User: The target is a winged helix-turn-helix domain-containing protein from Burkholderiales.

Target sequence: MAKKKATTRAAALKQILVQIPGNDSASQRQRALTAMQTLGSVTTFELMRHLDVYDPRPRIFELRHHHGHSIKTVTRVEQTEAGVPHRVGVYLLEVAQ

Starting nanobody, numbered sequentially along its chain: EVQLVESGGGVVQPGGSLRLSCAASGFSISNADMYWYRQAAGIERELIARIESDGGIKYVDSVKGRFTISRDNSENTMYLQMNSLRAEDTGLYYCAAEEFIEGSPNAKGYWGQGTLVTVSS

All structures and binding effects discussed here are predicted, not measured.

The binder's E98, in CDR3, rests against target F61, forms a salt bridge with R64 and hydrogen-bonds to H65. Is E98R harmful or helpful?

Expert: Very harmful, the predictions suggest. The candidate has no reliable bound arrangement. Arginine probably replaces attraction to target R64 with repulsion, and may crowd the site too. The start remains the running best.

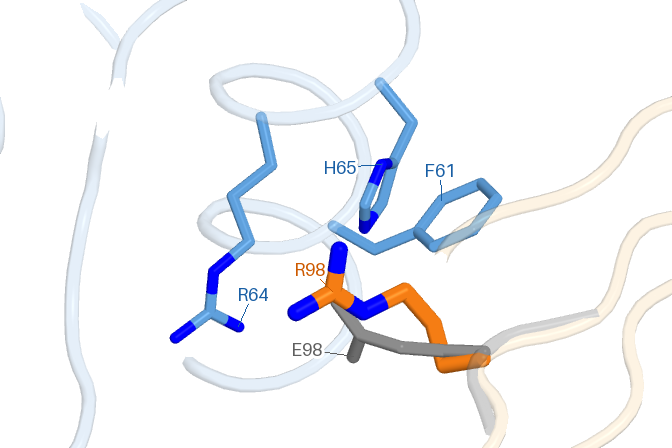
E98R is overlaid on the earlier pose beside target F61, R64 and H65, with the old side chain gray, the new one orange and target residues blue. The close-ups each come from a single predicted structure, whose polar contacts are dashed; the discussion ignores those that don't recur across predictions.

User: The binder's D33, in CDR1, forms a salt bridge with target R57. Report the expected binding outcome of D33K relative to the running best.

Expert: Likely comparable. Lysine puts a positive charge near target R57 with little apparent cost, suggesting that this salt bridge contributes little. The running best keeps D33.

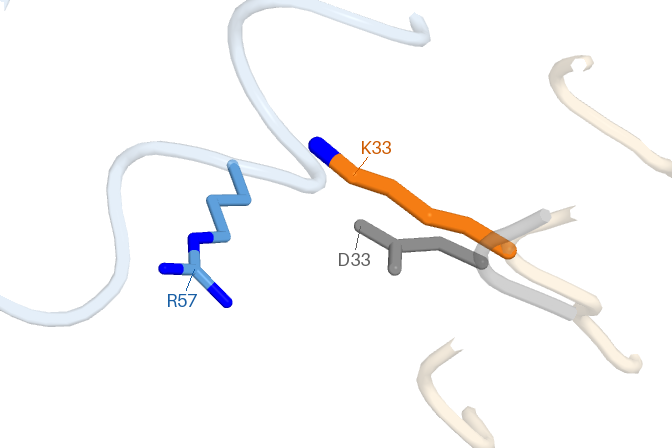
D33K is shown with target R57.

User: The binder's A107, in CDR3, only grazes target R64 and H65. Would A107P make a stronger or weaker binder?

Expert: Stronger, by prediction. Proline settles against target R64, and binder R45 gains contact with target H66. The ring may both add contact surface and steady the loop. A107P joins the running best.

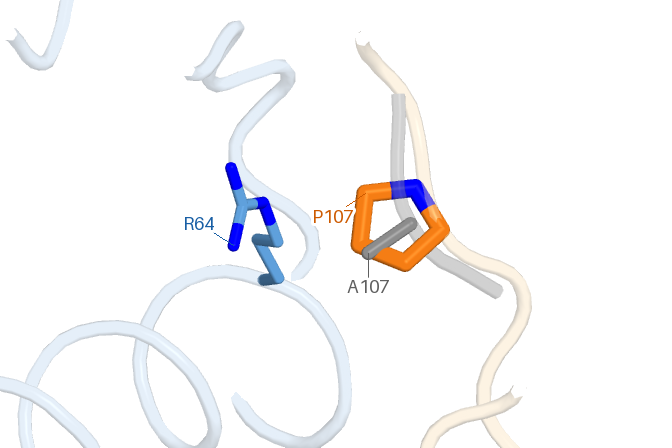
A107P is shown with target R64.

User: Binder D33 pairs with target R57, while in CDR3, A96 sits against target F61 and A97 brushes it. Is D33Q+A96Y+A97M harmful or helpful?

Expert: Very harmful, as modelled, so it is set aside. No dependable complex emerges. Bulky replacements for the alanines may crowd the surface facing target F61, but no single substitution can be blamed.

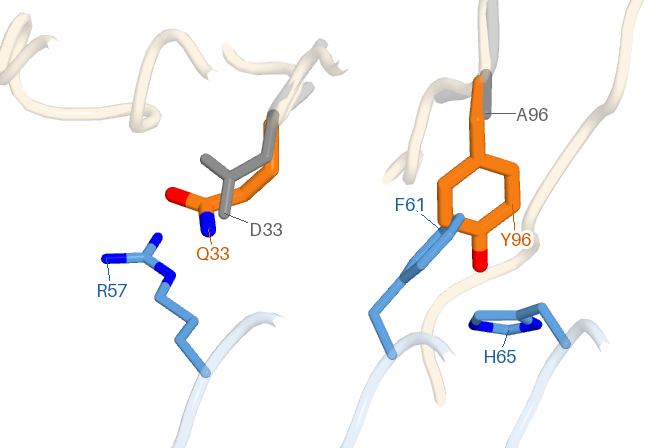
A96Y and D33Q are overlaid on the earlier pose beside target R57, F61 and H65.

User: Binder E52, in CDR2, lies against target R57 in a salt bridge. In CDR3, N106 skims target I71 and K72, and P107 rests on target R64. What is expected of E52N+N106R+P107L relative to the running best?

Expert: Binding is likely impaired, so nothing carries forward. N52 still touches target R57 without the salt bridge, R106 only grazes target S70, and L107 scarcely reaches target R64, H65 and T73. Binder R45 and R50 lose their packing against target H66 and P58 respectively, and binder W111 loses its hydrogen bond to the backbone of target H65. Removing the helpful proline plausibly contributes, though its effect is not isolated here.

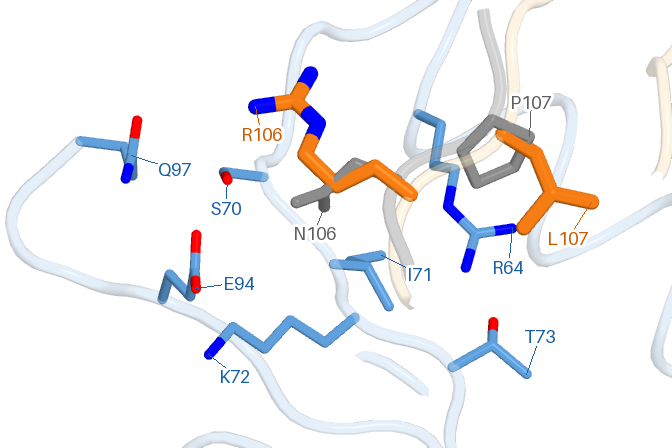
P107L and N106R are shown with target R64, S70, I71, K72 and T73.

User: Binder N106 has only slight contact with target I71 and K72. If N106K were made, would you expect a stronger or weaker binder?

Expert: Stronger, according to the predictions. Lysine lies along target I71 and K72, hydrogen-bonds to S70 and forms a salt bridge with E94. Its long hydrocarbon stem probably suits the target's strand while carrying the charge out to the glutamate. The running best now holds N106K+A107P.

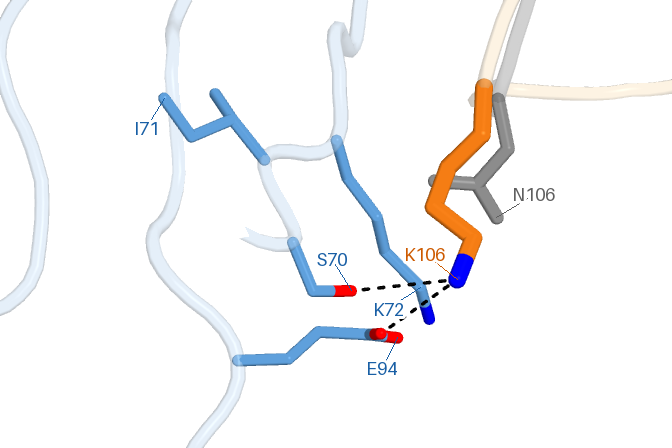
N106K is shown with target S70, I71, K72 and E94.

User: Binder A96 sits against target F61. Is A96V harmful or helpful?

Expert: Harmful, by a large predicted margin, so alanine stays. Valine still contacts target F61, but binder W111 loses its hydrogen bond to the backbone of target H65. The space seems so tight that even a small branched side chain displaces its neighbours.

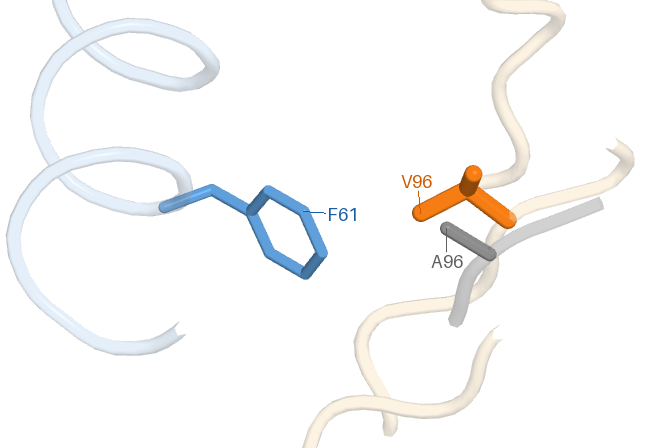
A96V is shown with target F61.

User: In the binder's CDR3, F100 brushes target R57, K106 engages target S70, I71, K72 and E94, and P107 rests on target R64. Report the expected outcome of F100L+K106F+P107E.

Expert: Binding is likely much impaired, and the running best stands. L100 has no lasting target contact, F106 lies against target I71, K72 and E94, and E107 forms a salt bridge with target R64. That new pair apparently cannot offset the losses, which include lysine's polar contacts and proline's rigidity.

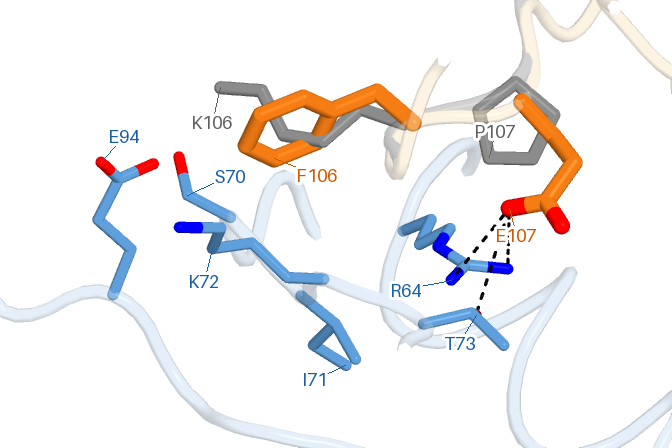
K106F and P107E are shown with target R64, S70, I71, K72 and E94.

User: Binder P107 leans on target R64. Would P107E alone give a stronger or weaker binder?

Expert: Much weaker, as predicted, so proline stays. Here glutamate makes no salt bridge with target R64 and merely skims H65, I71 and K72. Binder K106 also loses its hold on target I71, K72 and E94, suggesting that proline helps position its neighbour. This substitution could be enough to explain the previous candidate's decline.

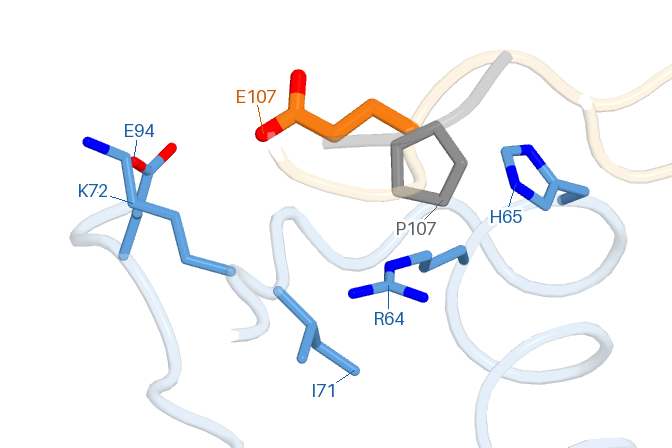
P107E is shown with target R64, H65, I71, K72 and E94.

User: Binder R50, in CDR2, pairs with target D55 and touches P58. Binder A97 grazes target F61, and binder E98 engages target F61, R64 and H65. Is R50Q+A97Y+E98I harmful or helpful?

Expert: Severely harmful in the prediction, and it is dropped. The binder cannot be placed with confidence. Lost charge pairing with target D55 and R64 is a plausible cause, as is bulk at binder position 97, but these cannot be separated.

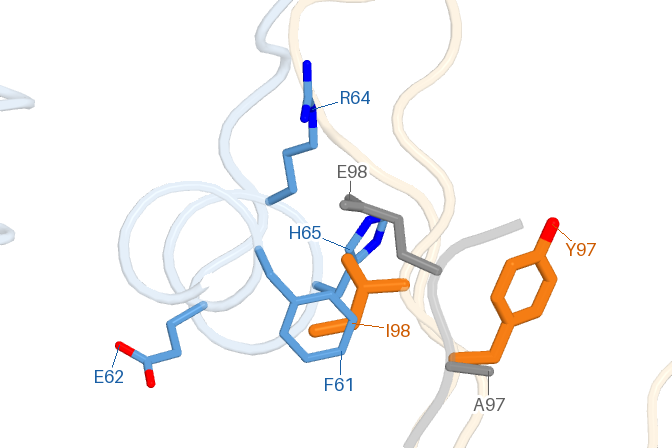
E98I and A97Y are overlaid on the earlier pose beside target F61, E62, R64 and H65.

User: In CDR3, binder I101 has no persistent contact, while P105 touches target K72 and hydrogen-bonds to T73, backbone to backbone. Binder K106 engages target S70, I71, K72 and E94. How is I101L+P105V+K106N expected to compare with the running best?

Expert: Binding is likely impaired, so it is not kept. L101 stays out of regular contact and V105 preserves proline's contacts, but N106 only brushes target I71 and K72. Undoing the beneficial N106K is the likeliest cause, although the other substitutions may contribute.

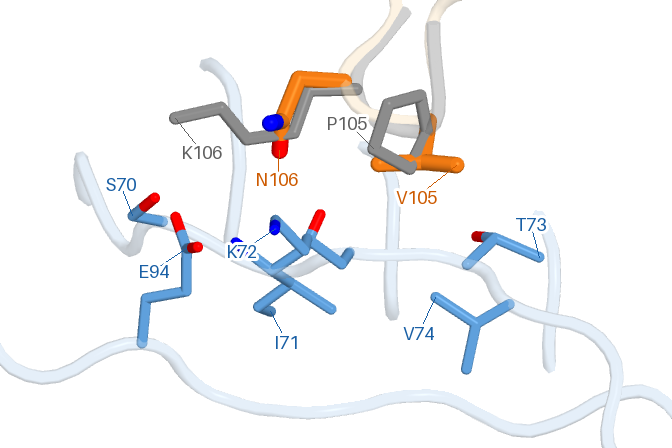
P105V and K106N are shown with target S70, I71, K72, T73 and E94.

User: Binder E52 lies against target R57 in a salt bridge, binder G56 in CDR2 has no regular contact, and binder F100 grazes target R57. Would E52R+G56D+F100D make a stronger or weaker binder?

Expert: Stronger, as computed, and all three substitutions enter the running best. R52 forms a salt bridge with target D55 and lies against R57 despite their like charges. Neither new aspartate holds a target contact. The backbone of binder P107 gains a hydrogen bond to target H65. Meanwhile, binder K58 loses its salt bridge with target D55, and binder R50 and K106 lose their packing against target P58 and I71 respectively.

The aspartates might complement this arginine-rich face from a distance, but the mixed contact changes do not clearly explain the gain or credit any one substitution.

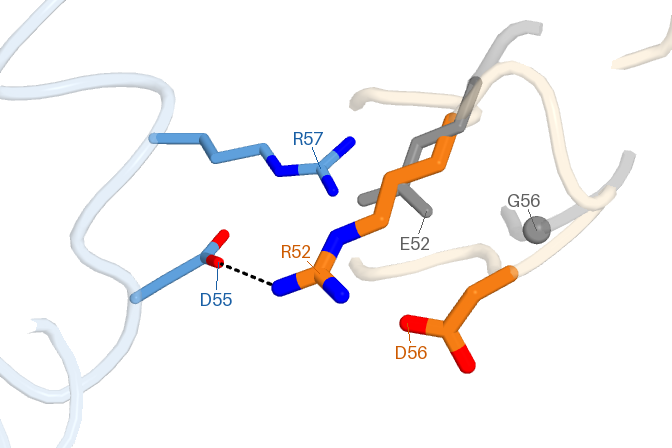
E52R and G56D are shown with target D55 and R57.

User: Binder D33 pairs with target R57, while A97 and Y110 in CDR3 both skim target F61. Is D33A+A97Y+Y110F harmful or helpful?

Expert: Very harmful, by prediction, leaving the running best unchanged. A33 and F110 make no sustained contact, Y97 only grazes target F61, and binder R52 loses its salt bridge with target D55. Since D33K is tolerated in the starting design, bulk at position 97 is a reasonable suspect, though unproven.

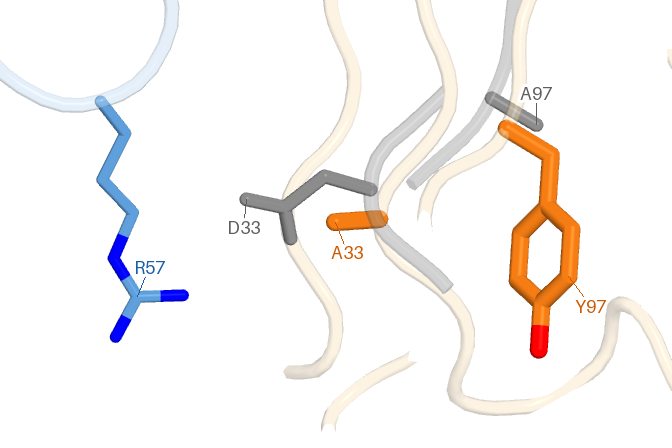
D33A and A97Y are shown with target R57.

User: Binder G109, in CDR3, lightly touches target F61 and H65. Report the expected outcome of G109F.

Expert: Binding is likely far poorer, so glycine stays. No trustworthy bound structure results. There may be no room for a ring here, or the loop may need a backbone shape that glycine adopts more easily.

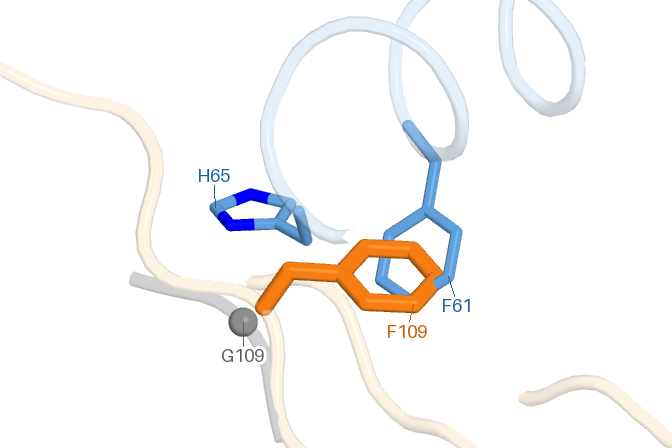
G109F is overlaid on the earlier pose beside target F61 and H65.

User: Binder S28, in CDR1, has no stable contact. Binder P105 touches target K72 and uses its backbone to hydrogen-bond with target R64 and T73. Binder K106 rests on target K72 and pairs with E94. Would S28T+P105T+K106D bind more strongly or more weakly?

Expert: Neither; predicted binding is comparable, and the running best stands. T28 remains uninvolved, while T105 sits against target T73 and keeps the backbone bond to it. D106 lies against target K72 and forms a salt bridge with it, and binder R52 loses its pairing with target D55. With both K72 and E94 nearby, the target seems to offer a partner for either charge at binder position 106.

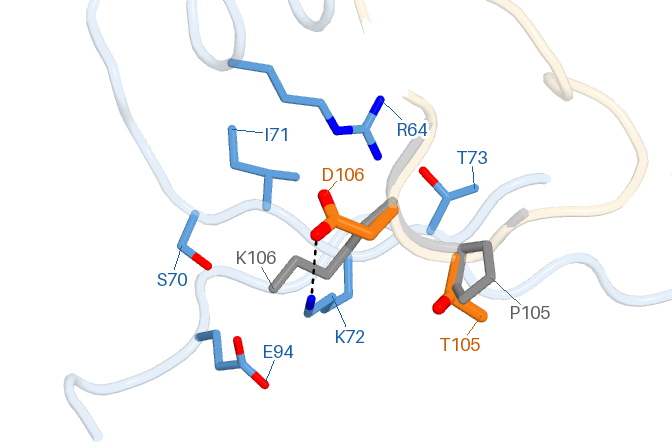
P105T and K106D are shown with target R64, K72, T73 and E94.

User: Binder Y35, in CDR1, lies against target P58 and F61. Binder E98 engages target F61, R64 and H65, and binder P105 contacts target R64, K72 and T73. Is Y35V+E98L+P105T harmful or helpful?

Expert: Very harmful, the predictions indicate, and it is not kept. The candidate has no convincing placement on the target. P105T is tolerated in the previous combination, so suspicion falls on losing the aromatic ring of binder Y35, the polar contacts of E98, or both.

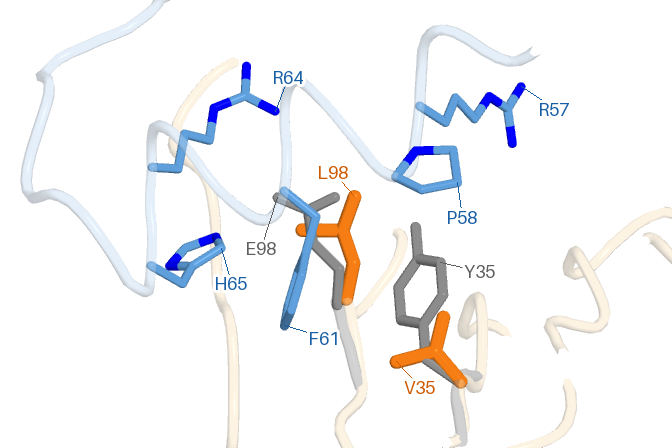
E98L and Y35V are overlaid on the earlier pose beside target P58, F61, R64 and H65.

User: Which design is best overall?

Expert: The one carrying E52R+G56D+F100D+N106K+A107P. It is predicted to bind far better than the start, with a confidently modelled interface.

Its sequence: EVQLVESGGGVVQPGGSLRLSCAASGFSISNADMYWYRQAAGIERELIARIRSDGDIKYVDSVKGRFTISRDNSENTMYLQMNSLRAEDTGLYYCAAEEDIEGSPKPKGYWGQGTLVTVSS

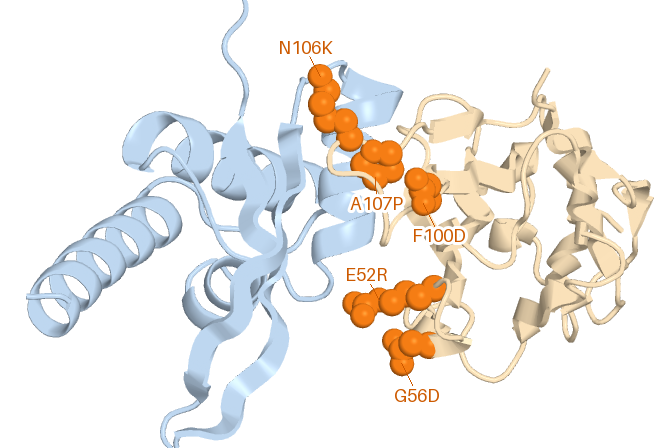
The whole final complex shows the target in pale blue and the binder in pale orange, with side chains that differ from the start as orange spheres.

User: What does this target want from a binder?

Expert: The predictions favor a close fit around the target helix bearing P58, F61, R64 and H65. Binder aromatics Y35, Y37 and W111 surround target F61, though none is varied alone. Beside them, the favored binder residues are glutamate at 98 to meet target R64 and H65, a small alanine at 96 and glycine at 109.

Along the target's strand, they favor a backbone bond from binder position 105 to target T73, which proline, valine and threonine all provide. Lysine suits binder position 106, reaching target E94, although aspartate is tolerated in one combination. Proline is preferred at 107, probably to shape the loop.

Near target D55 and R57, charge placement looks more flexible. The best design pairs binder R50 and R52 with D55, and binder D33 and E102 with R57.

The predictions argue against enlarging binder positions 96 or 109, and possibly 97, against removing the acid at 98, and against trading the proline at 107 for a seemingly complementary charge.